Biochemist: This site on a lipid-binding hydrolase from Mucilaginibacter mixes greasy and polar side chains across its strands and loops. How does a helical minibinder cover the greasy ones without stranding the polar ones?

The target is MKNRLILCLAVAATMIMYACKKTDDKVIDTNFYMTALNNNNSWTAIPFAGFLGDSLYLQGSNSEKAIMMKIKFGSLGKYPLTGNQSLYVTNIGGDVLSVKYVLRADTVSSVTLTSYDADKQIFEGTFDLSFIQTFPVVTNPAKVSFSNGKFRIRRGAFEL

The starting binder is DKKEKKEYRKIFQYIINILFALLQKALEEREKKGKKGSNKKDLKKPLVKIAKKFFKRTKYIPSKKFTKRFEQLIEIFIEFLQ

Predicted starting complex, target first:
Amino acid sequence: MKNRLILCLAVAATMIMYACKKTDDKVIDTNFYMTALNNNNSWTAIPFAGFLGDSLYLQGSNSEKAIMMKIKFGSLGKYPLTGNQSLYVTNIGGDVLSVKYVLRADTVSSVTLTSYDADKQIFEGTFDLSFIQTFPVVTNPAKVSFSNGKFRIRRGAFEL
Amino acid sequence: DKKEKKEYRKIFQYIINILFALLQKALEEREKKGKKGSNKKDLKKPLVKIAKKFFKRTKYIPSKKFTKRFEQLIEIFIEFLQ
Repeated sequence: MKNRLILCLAVAATMIMYACKKTDDKVIDTNFYMTALNNNNSWTAIPFAGFLGDSLYLQGSNSEKAIMMKIKFGSLGKYPLTGNQSLYVTNIGGDVLSVKYVLRADTVSSVTLTSYDADKQIFEGTFDLSFIQTFPVVTNPAKVSFSNGKFRIRRGAFEL
Repeated sequence: DKKEKKEYRKIFQYIINILFALLQKALEEREKKGKKGSNKKDLKKPLVKIAKKFFKRTKYIPSKKFTKRFEQLIEIFIEFLQ
């Protein structure tokens, strides 16, 4: 019992302890988020941003849904997203992976970087994503949108 | 079992974030050492073993279908991060 709990807590605590490690009484910037309208319903997620090579990865996840975007970061502005630059996965229906969605080819998806603070490594921006269901096919909606997407994310929140 | 499905929802977010973090770090370390392209076996196997150990401790015995879908999720992340 305690060993299982310790393993789960160690993994979870690594993520939580990183977020809370700076506990001095000084101002701690905690305003990091990703929000959107998911098929017109409010959606909120824990954000992540990181680089791998020249690619900037932006992720938002909660207990049921996760979206991911990647761009070849260069400057602020609008980045069209096509092909494998974004995906959406969900566990709705009780499985660990219920549905995978890919970007629709017949609509425009994009992410816009509106601010990058290089000293603090904070990215801000917006997104609009249009997805279509792929595998496995279940009783979930065939098409899914994330509109009015907004984020403020500090790079490198995940330390191993 | 409905209780087991509720447990999966509770850990979905942690699995997603842990997978992303571990894979990002592993790929960065391999690139620093001049090793290009991740071997999916090198990244997938440890993560699958961690997940299976967790489910064994909850006395949940995952079906063959569940295990296959979880491995697919890991592969989706490996491919996306490359």

Structural biologist: We can compare substitutions step by step against the baseline, the best design so far. All structures and binding effects here are computed, not measured.

Biochemist: Take the binder's glutamine 13 to histidine, in helix one, with leucine 81 to methionine, in helix three.

Structural biologist: Gln13 lies against the target's Ile46, Ser61 and Asn62, hydrogen-bonding to the Ser61 backbone; Leu81 touches its Tyr57. The pair ranks far better and becomes the baseline. The binder shifts, His13 keeps those neighbors without the hydrogen bond, and Met81 also reaches the target's Leu52. Methionine's flexible reach may help, but neither substitution can be credited alone.

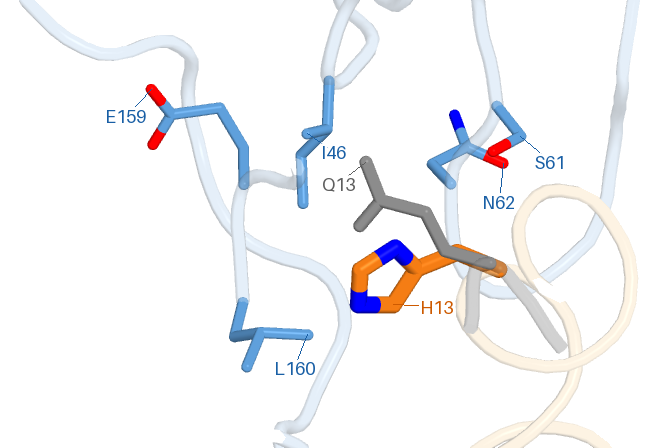
Glutamine 13 to histidine near Ile46, Ser61 and Asn62, with the old side chain gray, the new orange and target residues blue. These views use one predicted model apiece and draw its polar contacts as dashes; the text counts only contacts that most of the models share.

Biochemist: What about isoleucine 50 to leucine, in helix two, with methionine 81 to alanine?

Structural biologist: Ile50 rests on the target's helical Leu9 and Ala10, and Met81 on its Leu52 and Tyr57. This ranks worse. Both replacements only graze the target, so lost hydrophobic packing is a plausible cause.

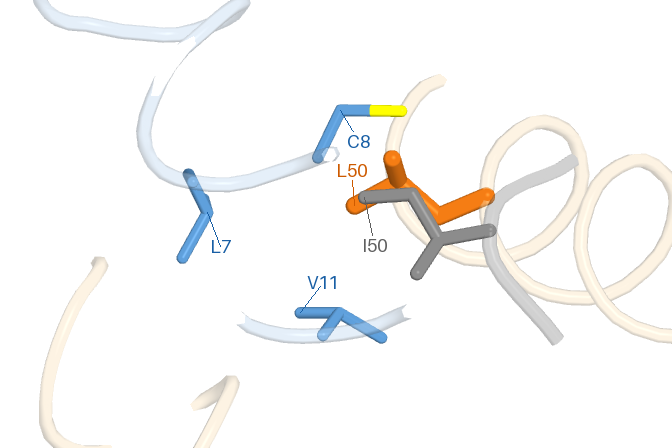
Isoleucine 50 to leucine near the target's Leu7, Cys8 and Val11.

Biochemist: And phenylalanine 12 to tyrosine, with glutamine 82 to lysine at the binder's tail?

Structural biologist: Phe12 covers the target from Ser63 to Ala66, while Gln82 brushes its Lys70. Together they are expected to hurt. Tyr12 trades Ala66 for Asn91, and the Lys82 backbone hydrogen-bonds to Lys70. The added hydroxyl may fit poorly, or the neighboring lysines may repel.

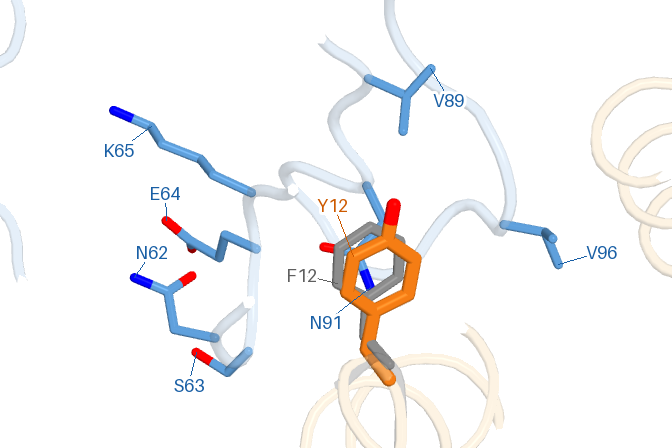
Phenylalanine 12 to tyrosine beside the target's Ser63, Glu64, Lys65 and Asn91.

Biochemist: How does phenylalanine 54 to isoleucine fare?

Structural biologist: Phe54, in helix two, leans on the target's Met17. The substitution is predicted to be harmless, and the baseline stands. Ile54 meets the target's Leu9 in a shifted pose, apparently exchanging one greasy contact for another.

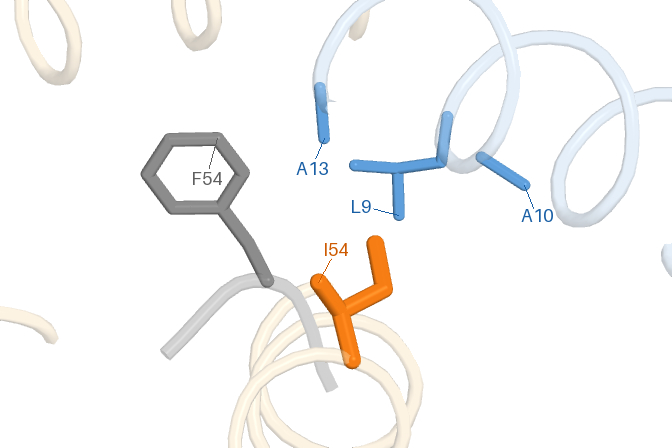
Phenylalanine 54 to isoleucine near the target's Leu9, Ala10 and Ala13.

Biochemist: Suppose we combine tyrosine 14 to phenylalanine with phenylalanine 54 to lysine.

Structural biologist: Besides Phe54's contact with the target's Met17, that involves Tyr14, which touches its Cys20 and hydrogen-bonds to its Thr23. The design ranks worse. Phe14 finds no lasting partner, and Lys54 bonds to the backbone of the target's Leu160. Losing either the hydroxyl or the greasy contact could be responsible.

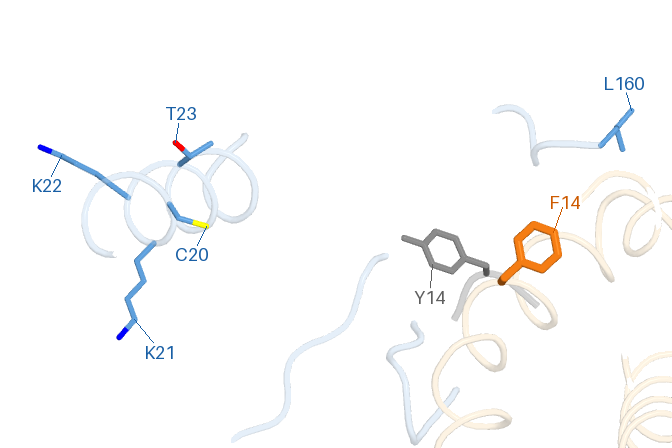
Tyrosine 14 to phenylalanine near the target's Cys20 and Thr23.

Biochemist: What does arginine 57 to isoleucine do?

Structural biologist: Arg57, in helix two, has no consistent target contact. The ranking is about unchanged, so we keep the baseline. Ile57 finds no partner either, suggesting this position contributes little.

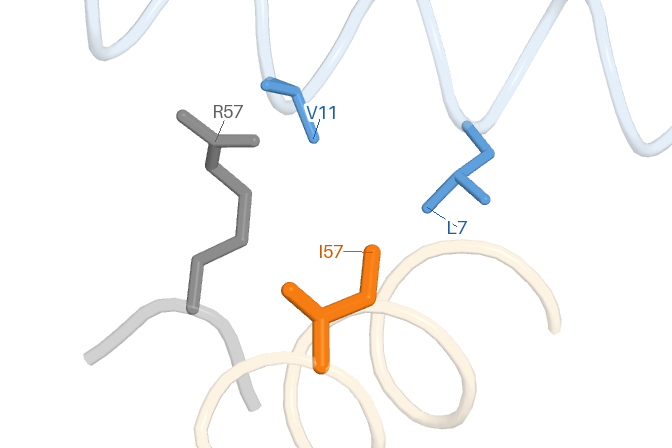
Arginine 57 to isoleucine, with the target's Leu7 and Val11.

Biochemist: Consider arginine 9 to glutamine and isoleucine 16 to threonine, both in helix one.

Structural biologist: Arg9 lies against the target's Asn91, and the binder's Ile16 against Ser61 and Ala66. This step is predicted to be harmful. Yet Gln9 hydrogen-bonds to the target's Glu64, and Thr16 to its Ser61. Polar groups must shed water to pair up, so these bonds may not repay the lost packing.

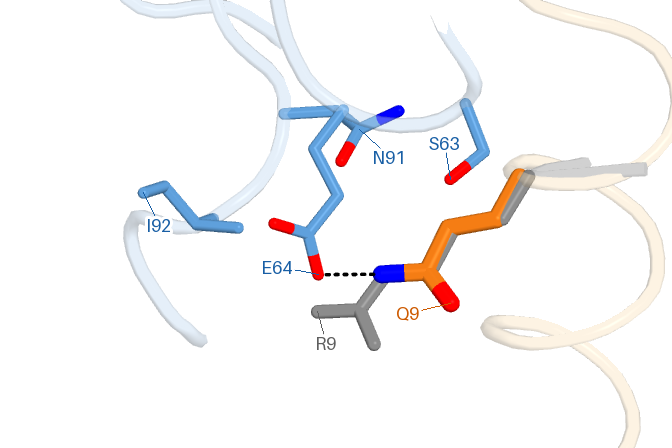
Arginine 9 to glutamine near the target's Ser63, Glu64 and Asn91.

Biochemist: And lysine 5 to leucine with arginine 57 to leucine?

Structural biologist: Lys5 hydrogen-bonds to the backbone of the target's loop residue Asn91; Arg57 has no regular partner. The combination ranks far worse, with no reliable placement on the target. Leucine's side chain cannot make that bond, and position 57 tolerates isoleucine, so I suspect position 5. However, the harmless Ile54 variant also loses the bond, so that is an incomplete explanation.

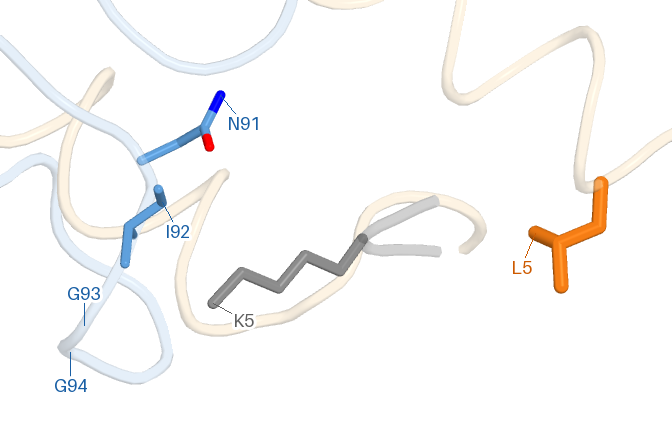
Lysine 5 to leucine, overlaid on the earlier pose beside the target's loop from Asn91 to Gly94.

Biochemist: What happens with phenylalanine 80 to leucine?

Structural biologist: Phe80, in helix three, nestles among the target's Tyr57, Met68 to Lys70, and Gln85 to Leu87. This is expected to hurt badly. Leu80 retains Tyr57, Met68, Leu87 and a backbone hydrogen bond to Lys70, but loses the remaining packing. Leucine probably cannot fill the space a broad, flat ring does.

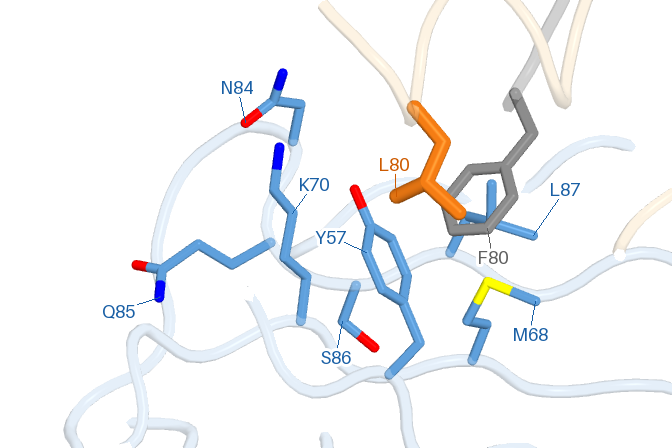
Phenylalanine 80 to leucine among the target's Tyr57, Met68, Lys70 and Leu87.

Biochemist: How about asparagine 17 to glutamate with arginine 69 to methionine?

Structural biologist: Asn17 lightly touches the target's Phe48, Gln59, Ser61 and Phe158. Arg69, in helix three, hydrogen-bonds to its Asp95 backbone and lies along Val96 and Leu97. The pair ranks worse. Both new residues make only glancing contacts, perhaps costing the binder its grip on that loop, though the added negative charge could also matter.

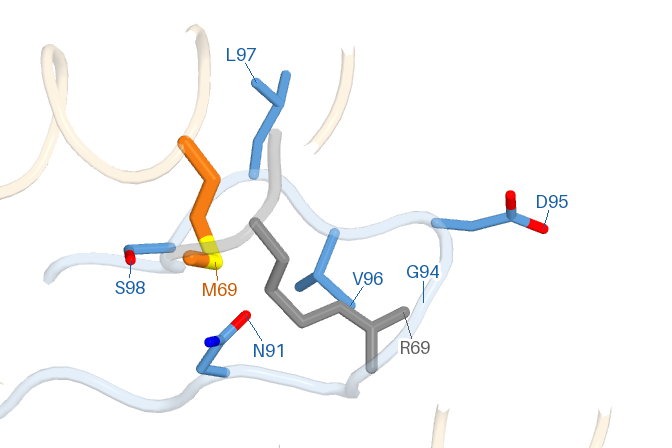
Arginine 69 to methionine beside the target's Asp95, Val96 and Leu97.

Biochemist: And isoleucine 50 to valine?

Structural biologist: Ile50 sits on the target's Leu9 and Ala10. Shortening it is predicted to be harmless, though the baseline stays. Val50 just skims Ala10, so this packing seems dispensable. That hints that Ala81 was the costlier partner of Leu50.

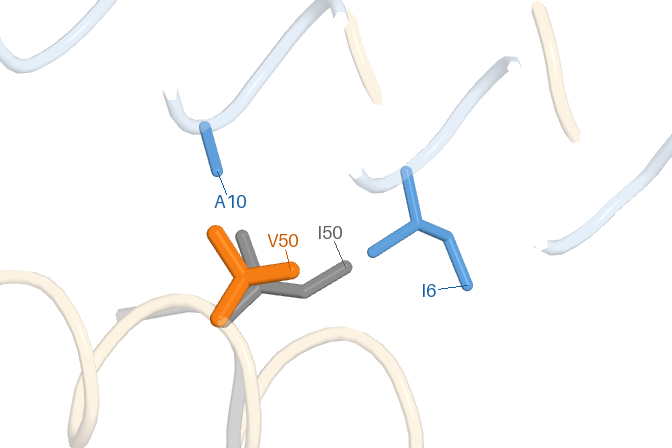
Isoleucine 50 to valine near the target's Ile6 and Ala10.

Biochemist: Take glutamine 72 to phenylalanine with phenylalanine 80 to isoleucine.

Structural biologist: Gln72, in helix three, has no stable contact, whereas Phe80 fills the space around the target's Tyr57, Met68 and Leu87. The result ranks far worse, and no trustworthy pose emerges. Given the leucine result, losing the ring at 80 is the likelier cause.

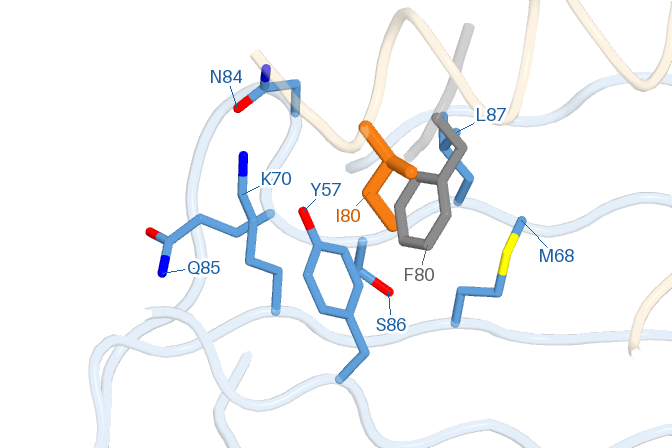
Phenylalanine 80 to isoleucine, with the target's Tyr57, Met68 and Leu87.

Biochemist: What of histidine 13 to arginine?

Structural biologist: His13 contacts the target's Ile46, Ser61 and Asn62. Arginine is expected to hurt. It keeps the same neighbors, so local contacts do not explain this. The pose moves, however, separating the binder's Phe20 from Gly50 and its Met81 from Leu52, which may matter.

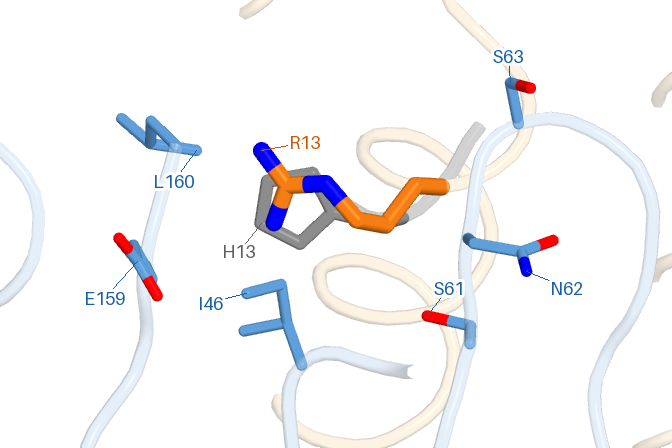
Histidine 13 to arginine near the target's Ile46, Ser61 and Asn62.

Biochemist: And phenylalanine 12 to methionine with leucine 22 to methionine?

Structural biologist: Phe12 spans the target's Ser63 to Ala66, and Leu22, further along helix one, touches its Leu9. This is predicted to be very harmful. Met12 merely brushes the target's Asn91 and Val96, and Met22 hardly reaches Leu9. A flexible chain may replace the ring poorly, though position 22 could share the blame.

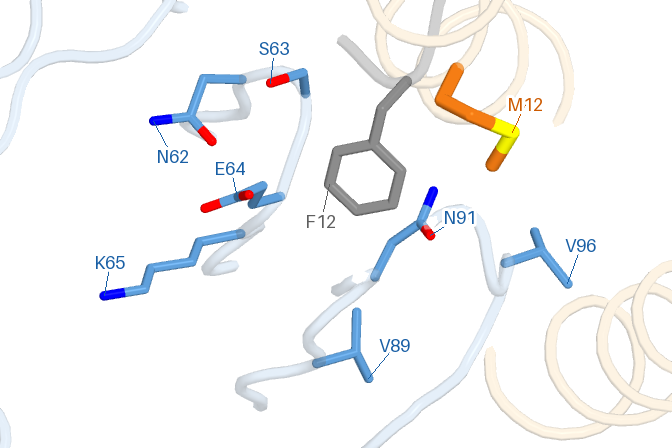
Phenylalanine 12 to methionine near the target's Ser63, Lys65, Asn91 and Val96.

Biochemist: How does isoleucine 76 to tryptophan compare?

Structural biologist: Ile76, in helix three, touches the target's Leu87 and Lys100. Tryptophan ranks better and joins the baseline. It gives up Leu87 but spreads across Val89, Ser98, Val99, Lys100 and Phe135, while the binder's Tyr8 gains a hydrogen bond to Ser98. The large ring probably covers greasy surface beyond isoleucine's reach.

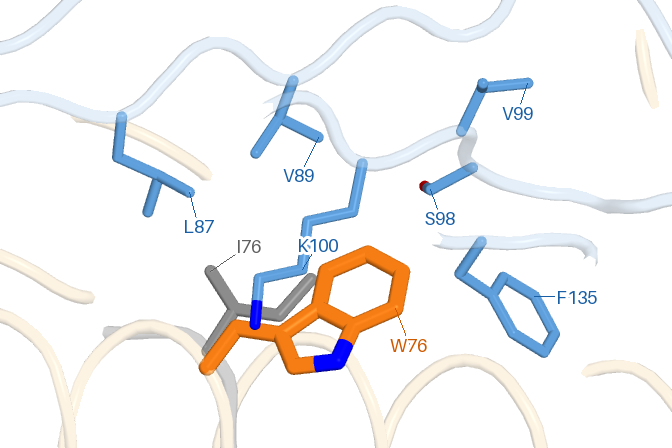
Isoleucine 76 to tryptophan against the target's Val89, Ser98, Val99, Lys100 and Phe135.

Biochemist: On that baseline, what about phenylalanine 80 to leucine with glutamine 82 to valine?

Structural biologist: Phe80 still sits among the target's Tyr57, Met68 and Leu87, and Gln82 grazes its Lys70 and Asn84. The pair ranks far worse. Leu80 loses Tyr57 and Leu87, among others, and Val82 holds no contact. Trp76 apparently cannot compensate for the missing ring.

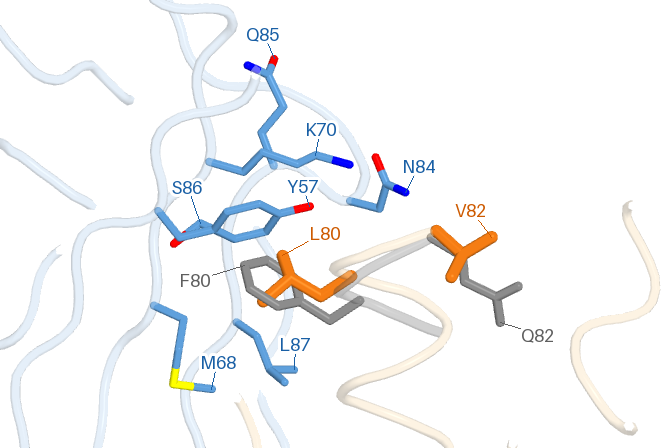
Phenylalanine 80 to leucine and glutamine 82 to valine, with the target's Tyr57, Met68, Lys70 and Leu87.

Biochemist: Which design comes out best overall?

Structural biologist: The one carrying His13, Trp76 and Met81, which ranks far better than the start and has a confidently predicted interface.

Its sequence is DKKEKKEYRKIFHYIINILFALLQKALEEREKKGKKGSNKKDLKKPLVKIAKKFFKRTKYIPSKKFTKRFEQLIEWFIEFMQ

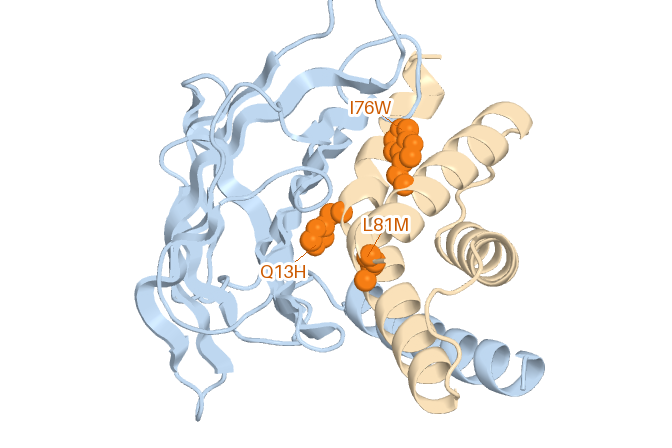
The final complex, with the target pale blue, the binder pale orange and side chains differing from the start as orange spheres.

Biochemist: So what does this target want from a binder?

Structural biologist: The predictions favor aromatic rings on its strands: binder Phe80 among Tyr57, Met68 and Leu87, Trp76 over Val89 and Phe135, and probably Phe12 beside Lys65 and Ala66. They favor compact His13 near the target's Ser61, together with long, hydrophobic Met81 by its Tyr57. On evidence from paired substitutions only, they also favor keeping the binder's Ile16 greasy, and its Lys5 and Arg69 available to hydrogen-bond with the target's loop backbone. Binder positions 50, 54 and 57 tolerate the hydrophobic replacements tried singly. The things to avoid are a smaller aliphatic residue at 80, arginine at 13, and assuming that a new hydrogen bond repays lost packing.